The target is a Rap1a immunity protein domain-containing protein from Methylophaga sp.

Target sequence: MIGYTVSLDKICLLSLLIMPLTANSASTYSGDSLHKIYLEMRYLYQIGIDIHQRYDFSDPAQISACTFEVGHNATRAKNLIGATNRIEYPDKKALIASAWAVYACSNCKGETSACDSIPEQLKQIRNVIKEQRQTSEKD

Starting nanobody (VHH) binder, numbered sequentially along the chain: QVQLVESGGALVQPGGSLRLSCAASGFAVSEYLMRWYRQAPGKEREWVAGMLPFSSRTSYEDSVKGRFTISRDDARNTVYLQMNSLKPEDTAVYYCNVLDDEDYWGQGTQVTVSS

Co-folded model of the target and the binder:
């Protein structure tokens, strides 16, 4: 098996390894991924505002009805938290905290106050996206 | 620039019907929580109906359930409120609302239900 070094040299793992990995993905996906994080966060925030308007969470029967309607969004919120942990962002701790706040806000429990910080955090994310687009337009 | 323009308010008799329109610009109505509110003289503005983003799901305040229907025409970027079996207590200025990271409002349209 060691005698097949010629075949491995012909493949040249170093050049294949270097080109695909260095050509990728992190800066391209960071831009796309932040926009997707913003849209998902906005959607779940709007769900949270709607359920807090429609349901009385002091009533266990209404908590159950709410959970039946929107409880499937818990997976989306957990995926959002994961996405914020993987992305590069100037104030990453604040971004991750925003995702947890959105998870709490869109939950059929707790107080409307779970939603209070989210509008300002959405504005901050939108400003970062806008700044990234202006840098790109400069060429 | 977000802009909402309500229209269709009128004077109608009890039991009548009316259709309100909210023409939107600066955003797609299908992508946001769209709501109708109303404000009767001397009262606070109250929520009437809502329509979820990216969805046909609707919600209503109890006193209008079965009488009012919120709907959306994505091609015309317009939200509607069909109001049936109107009562004198439905008399109010009706406002269209969109929720982004803050609330945006139209100027309102007057509905008066009187015999």
């Amino acid at each position: 098996m060691i005698g097949y070094t010629v075949s491995l040299d012909k493949i040249c793992l170093l050049s294949l390894l270097i080109m695909p990995l260095t050509a990728n993905s992190a800066s391209t996906y960071s831009g796309d991924s932040l926009h997707k994080i913003y849209l998902e966060m906005r959607y779940l925030y709007q769900i949270g505002i709607d359920i807090h308007q429609r349901y009385d969470f002091s009533d266990p029967a209404q908590i159950s009805a709410c959970t039946f309607e929107v409880g499937h969004n818990a997976t989306r919120a957990k995926n959002l938290i994961g996405a914020t942990n993987r992305i590069e962002y100037p104030d990453k701790k604040a971004l991750i905290a925003s995702a947890w706040a959105v998870y709490a806000c869109s939950n059929c429990k707790g107080e409307t106050s779970a939603c209070d910080s989210i509008p300002e955090q959405l504005k901050q994310i939108r400003n970062v996206i806008k700044e990234q687009r202006q840098t790109s337009e400069k060429d | 620039q977000v802009q909402l323009v309500e229209s269709g308010g009128a004077l109608v008799q009890p039991g009548g019907s009316l259709r309100l329109s909210c023409a939107a610009s600066g955003f797609a109505v299908s992508e946001y929580l769209m709501r109708w509110y109303r404000q009767a003289p001397g009262k606070e503005r109250e929520w009437v109906a809502g329509m979820l983003p990216f969805s046909s799901r609707t919600s209503y305040e109890d006193s209008v359930k079965g009488r009012f229907t919120i709907s959306r025409d994505d091609a015309r970027n317009t939200v509607y409120l069909q109001m049936n079996s109107l009562k004198p207590e439905d008399t109010a200025v009706y406002y269209c609302n969109v929720l982004d990271d803050e609330d945006y409002w139209g100027q309102g349209t007057q509905v008066t239900v009187s015999s």

All structures and binding effects described here come from computation, and none has been measured.

The first mutant, p.Asp101Ser in the binder's CDR3, is predicted to be deleterious. Asp101 forms a salt bridge with target Arg126 and lies against target Pro119, Leu122 and Lys123. Serine still touches Leu122 and Lys123 but loses Pro119 and the salt bridge, while binder Arg57 comes to rest on target Glu69. The missing charge is a likely cause, since a short, neutral hydroxyl is a poor substitute for a carboxylate beside arginine. The starting design remains the baseline.

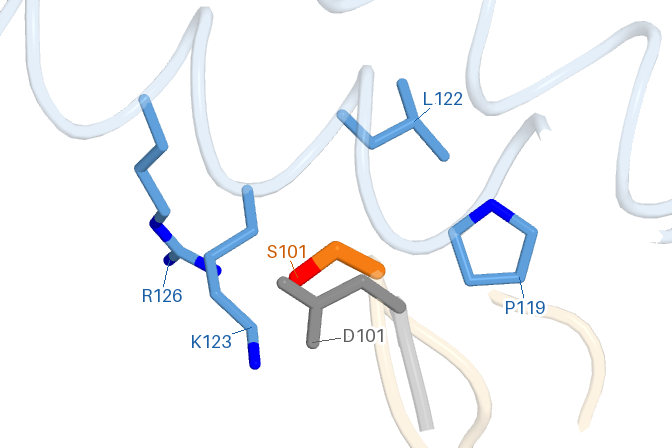
Binder p.Asp101Ser with target Pro119, Leu122, Lys123 and Arg126; in all close-ups the old side chain is gray, the new one orange and the target's residues blue. Only one of the repeated predictions is pictured each time, with dashes for its possible hydrogen bonds; the text counts only contacts that most of the models share.

In CDR1, p.Tyr32Ala gives a large predicted loss. Tyr32 both packs against target Arg42 and hydrogen-bonds to it, and with alanine the binder cannot be placed with confidence. An aromatic ring offers a broad face to an arginine side chain, which a methyl group probably cannot replace.

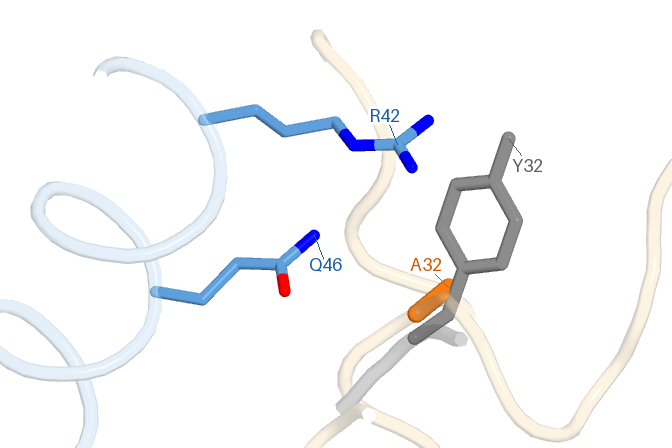
Binder p.Tyr32Ala, shown with target Arg42 and Gln46.

Computed binding goes down with p.Ser59Tyr in CDR2. The small serine sits against target Arg54, whereas the tyrosine mutant yields no reliable model of the complex. There may be too little room for a ring here, although no new contacts are available to confirm this.

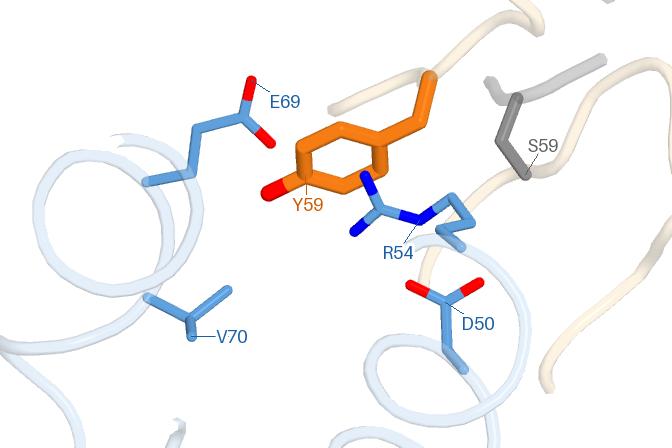
Binder p.Ser59Tyr, shown with target Asp50, Arg54, Glu69 and Val70.

The CDR3 change p.Leu99Met is predicted to be deleterious. Leu99 nestles against target Tyr45, Gln46 and Ile49 and makes a backbone hydrogen bond to Gln46. Methionine preserves that bond and the Tyr45 contact but no longer packs against Gln46 or Ile49. Both side chains are hydrophobic, so the difference seems to lie in how well each covers this patch of helix.

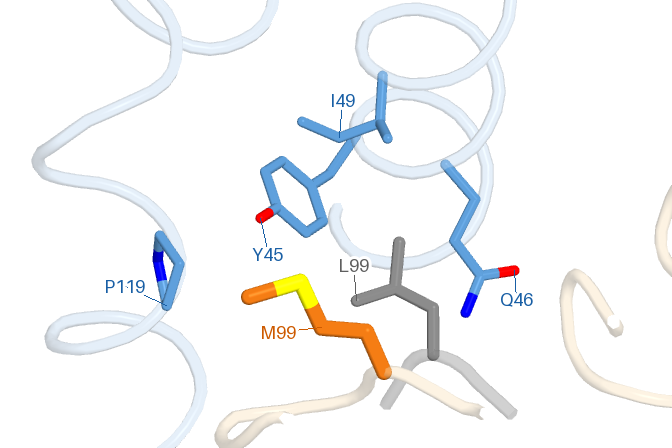
Binder p.Leu99Met, shown with target Tyr45, Gln46, Ile49 and Pro119.

With p.Asp101Glu in CDR3, computed binding goes up. Glutamate keeps the salt bridge to target Arg126 and the packing on Leu122 and Lys123, gives up Pro119, and adds a hydrogen bond to target Tyr38. Binder Arg57 also meets target Glu69, but it does so in the serine mutant too, so this alone is unlikely to explain the gain. More plausibly, the extra methylene lets the carboxylate reach Tyr38 without leaving Arg126. This mutant becomes the baseline.

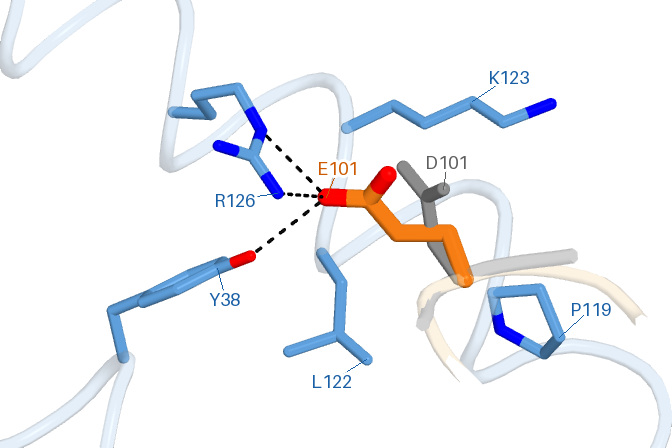
Binder p.Asp101Glu, shown with target Tyr38, Pro119, Leu122, Lys123 and Arg126.

The change p.Arg35Leu, at the end of CDR1, is predicted to be strongly deleterious. Arg35 hydrogen-bonds to target Gln53, and with leucine the position of the binder becomes uncertain. Leucine is shorter and has no polar group, which suggests that the site needs a long side chain able to donate a hydrogen bond.

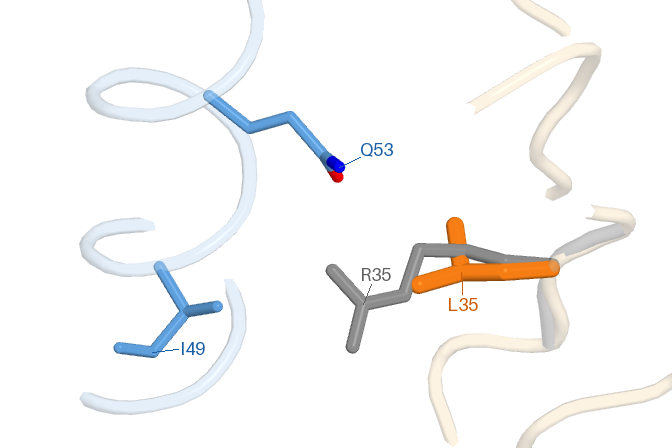
Binder p.Arg35Leu laid onto the baseline's pose, with target Ile49 and Gln53.

At the same position, p.Arg35Glu brings a large predicted loss. Again no dependable binding mode emerges, so polarity alone appears insufficient. Glutamate cannot stand in for arginine as a donor to target Gln53, and its negative charge may be unwelcome near target Asp50.

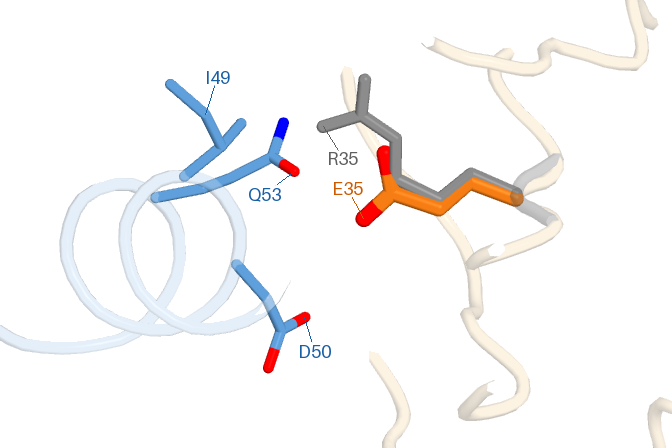
Binder p.Arg35Glu laid onto the baseline's pose, with target Ile49, Asp50 and Gln53.

Computed binding falls sharply with p.Pro53Met in CDR2. In the baseline, Pro53 rests on target Tyr43, and methionine touches both Tyr43 and Gln46. The contacts therefore do not account for the loss. One possibility is that proline's ring holds the loop in a suitable shape that a flexible residue does not maintain.

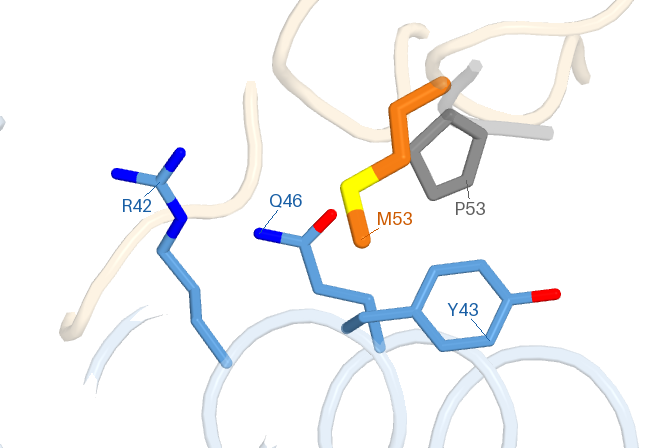
Binder p.Pro53Met, shown with target Arg42, Tyr43 and Gln46.

The CDR3 mutant p.Leu99Arg is predicted to be neutral. Arginine retains leucine's packing on target Tyr45 and Ile49 and the backbone hydrogen bond to Gln46, but not the packing on Gln46. Elsewhere, binder Glu31 gains a salt bridge to target Arg42 and binder Tyr32 meets Gln46, while binder Leu52 loses target Ile47. Arginine's aliphatic stem may do much of leucine's work, notably at Ile49, which methionine misses, though the other shifts could also contribute. The baseline keeps Leu99.

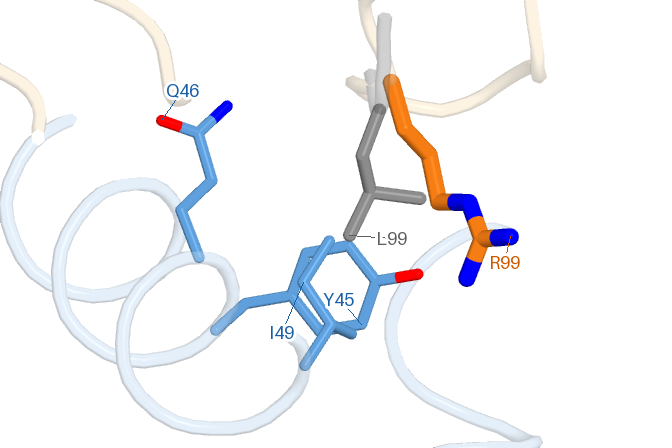
Binder p.Leu99Arg, shown with target Tyr45, Gln46 and Ile49.

A predicted loss follows p.Arg57Leu in CDR2. In the baseline, Arg57 lies against target Glu69 and forms a salt bridge with it, whereas leucine only grazes that residue. A shorter, uncharged side chain presumably has little to offer the carboxylate.

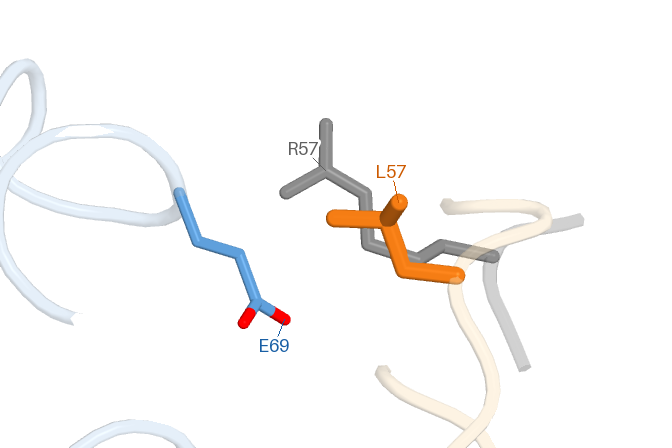
Binder p.Arg57Leu, shown with target Glu69.

The CDR1 change p.Tyr32His is predicted to be beneficial. Histidine continues to pack against target Arg42 but lacks tyrosine's hydrogen bond to it. At the same time, binder Asp100 gains a salt bridge to Arg42 and binder Pro53 reaches target Ile47. Together with the alanine mutant, this suggests that the ring matters more than the hydroxyl, and that a smaller ring may let neighbouring residues settle closer. The baseline now carries His32 and Glu101.

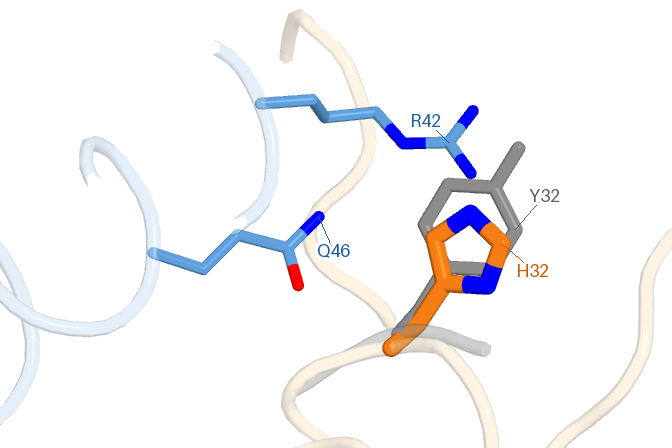
Binder p.Tyr32His, shown with target Arg42 and Gln46.

Next door in CDR1, p.Leu33Arg lowers computed binding substantially. Leu33 packs against target Gln46 and Asp50, and its backbone hydrogen-bonds to Gln46. The arginine mutant has no well-defined placement on the target. Although a positive charge might seem suited to Asp50, the long side chain is probably hard to accommodate in a space that leucine fills.

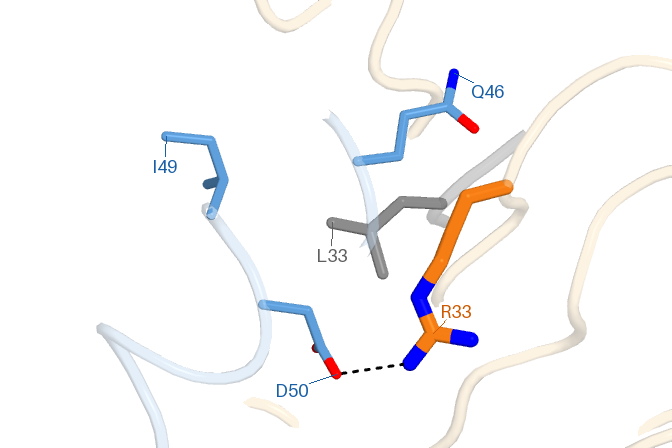
Binder p.Leu33Arg, shown with target Gln46, Ile49 and Asp50.

The mutant p.Pro53Ala, in CDR2, is predicted to be strongly deleterious. Pro53 now packs against target Tyr43 and Ile47, whereas alanine makes only glancing contact with Tyr43 and Gln46. Since both a larger and a smaller replacement give large predicted losses, proline's particular shape and backbone constraint probably matter more than its size.

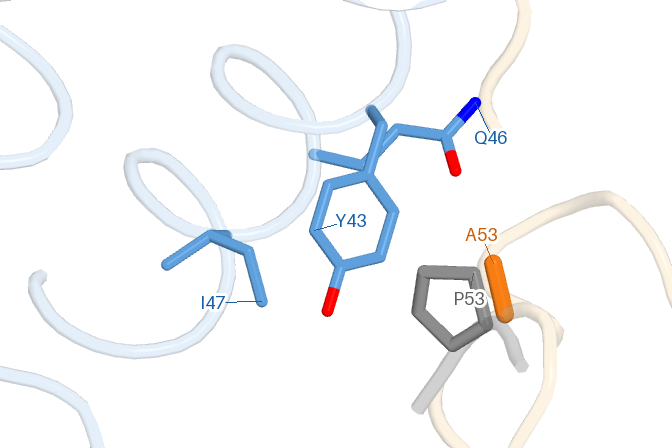
Binder p.Pro53Ala, shown with target Tyr43, Gln46 and Ile47.

For p.Arg57Glu in CDR2, the predicted loss is large. The change replaces the salt-bridge partner of target Glu69 with a like charge, and the complex can no longer be modelled confidently. Repulsion would explain why reversing the charge appears more costly than removing it with leucine, although the two mutants have different baselines.

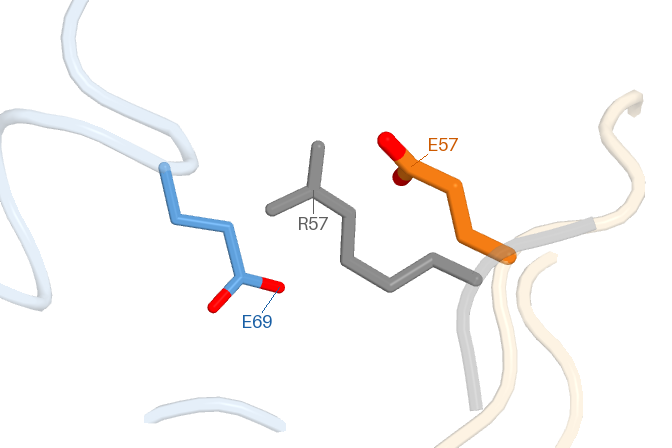
Binder p.Arg57Glu, shown with target Glu69.

Computed binding goes down steeply with p.Leu52Asn in CDR2. Leu52 packs against target Asp50 in the baseline, while asparagine merely brushes target Tyr43 and Ile47. Other packing is lost too: binder Trp47 leaves target Gln53, binder Pro53 leaves Ile47, and binder Phe54 leaves Tyr43. Binder Glu31 gains a backbone hydrogen bond to target Arg42 and binder Arg35 a salt bridge to Asp50, but these apparently do not compensate. The pattern suggests that a nonpolar residue at position 52 helps seat CDR2 and its neighbours on the helix.

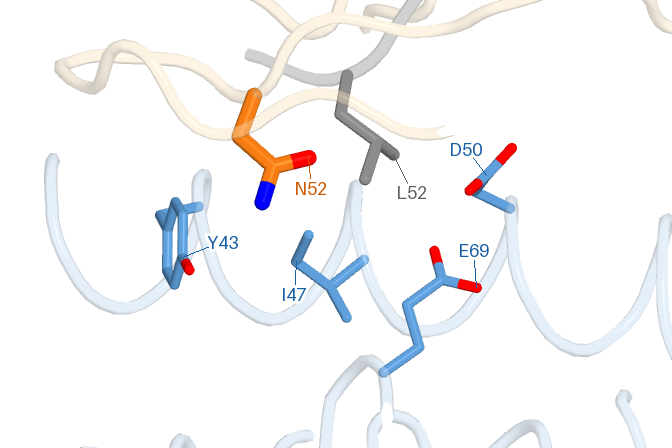
Binder p.Leu52Asn, shown with target Tyr43, Ile47, Asp50 and Glu69.

The CDR3 reversion p.Glu101Asp gives a large predicted loss. In this baseline, Glu101 hydrogen-bonds to target Tyr38, packs against Tyr38, Leu122, Lys123 and Arg126, and forms a salt bridge with Arg126. Aspartate keeps the salt bridge and the Leu122 and Lys123 contacts, but loses Tyr38 entirely, along with the packing on Arg126. Binder Pro53 also parts from target Ile47. Because the charge is the same, the result supports the inference that reach matters at this position.

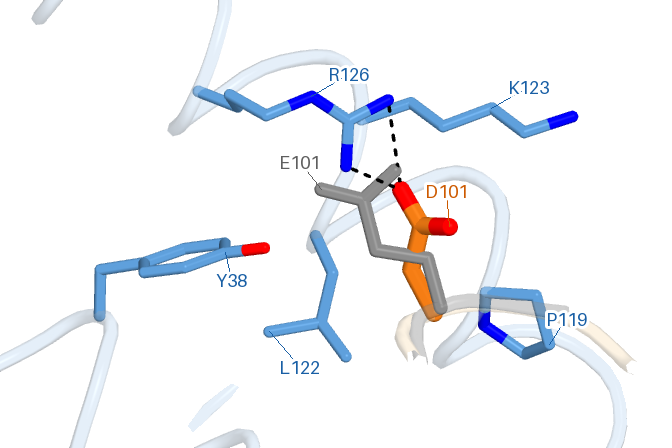
Binder p.Glu101Asp, shown with target Tyr38, Pro119, Leu122, Lys123 and Arg126.

A predicted gain comes from p.Asp100Thr in CDR3. Asp100 forms a salt bridge with target Arg42, whereas Thr100 instead makes a backbone hydrogen bond to target Gln46. Binder Glu101 stops packing on target Arg126 but keeps its salt bridge there. These contacts do not clearly explain the gain; the branched threonine may favor a loop shape that presents the backbone to Gln46. This mutant becomes the baseline.

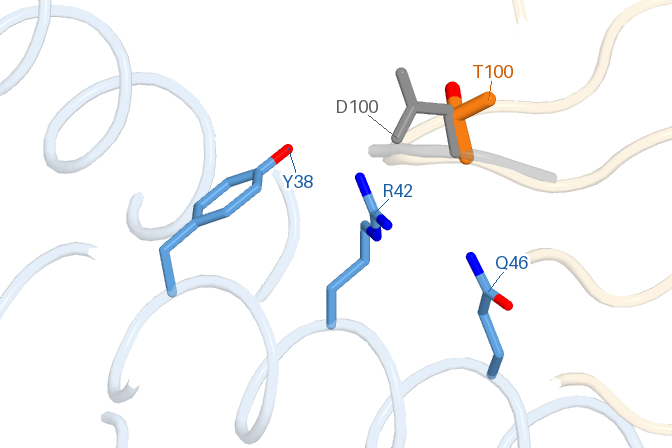
Binder p.Asp100Thr, shown with target Tyr38, Arg42 and Gln46.

The best design overall combines p.Tyr32His, p.Asp100Thr and p.Asp101Glu. Its computed binding is far above that of the starting design, and its interface is predicted with confidence.

Final binder sequence: QVQLVESGGALVQPGGSLRLSCAASGFAVSEHLMRWYRQAPGKEREWVAGMLPFSSRTSYEDSVKGRFTISRDDARNTVYLQMNSLKPEDTAVYYCNVLTEEDYWGQGTQVTVSS

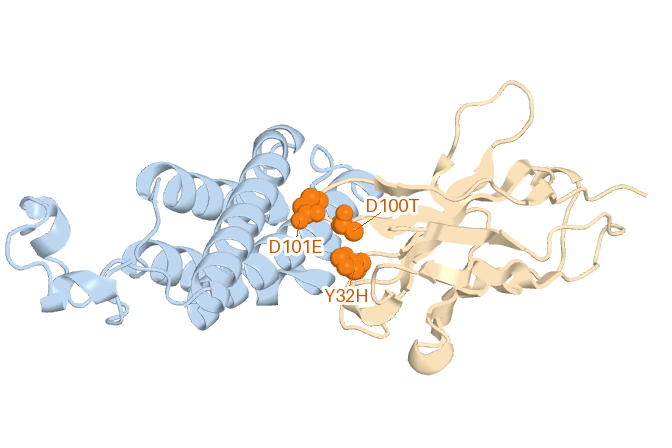
The whole final complex, with the target in pale blue, the binder in pale orange and the side chains that differ from the start as orange spheres.

The predictions favor a binder that covers the target's helical surface from Arg42 to Arg54, with Gln46 at its centre. In the final model, Gln46 hydrogen-bonds to binder His32 and through the backbones of binder Leu33, Leu99 and Thr100. Binder position 32 is best served by a ring against target Arg42, with histidine preferred over tyrosine. Leucine at 33, leucine at 52 and proline at 53 supply close packing across target Tyr43, Gln46, Ile47 and Asp50, joined by binder Phe54 on Tyr43. Position 99 needs a side chain that covers target Tyr45 and Ile49, as leucine and arginine do, and position 100 does better with threonine than aspartate.

Around this core, the predictions favor polar partners of suitable length and charge. Binder Arg35 hydrogen-bonds to target Gln53, which also contacts the framework residues Tyr37 and Trp47, and the small binder Ser59 fits against target Arg54. Glutamate at binder position 101 spans target Tyr38 and Arg126, while binder Glu102 pairs with target Lys123. Arginine is preferred at binder position 57, although its pairing with target Glu69 is not among the final model's contacts. The models disfavor acidic or aliphatic replacements at binder positions 35 and 57, removal of the ring at 32, arginine at 33, asparagine at 52, replacement of proline at 53, tyrosine at 59, methionine at 99, and shorter side chains at 101.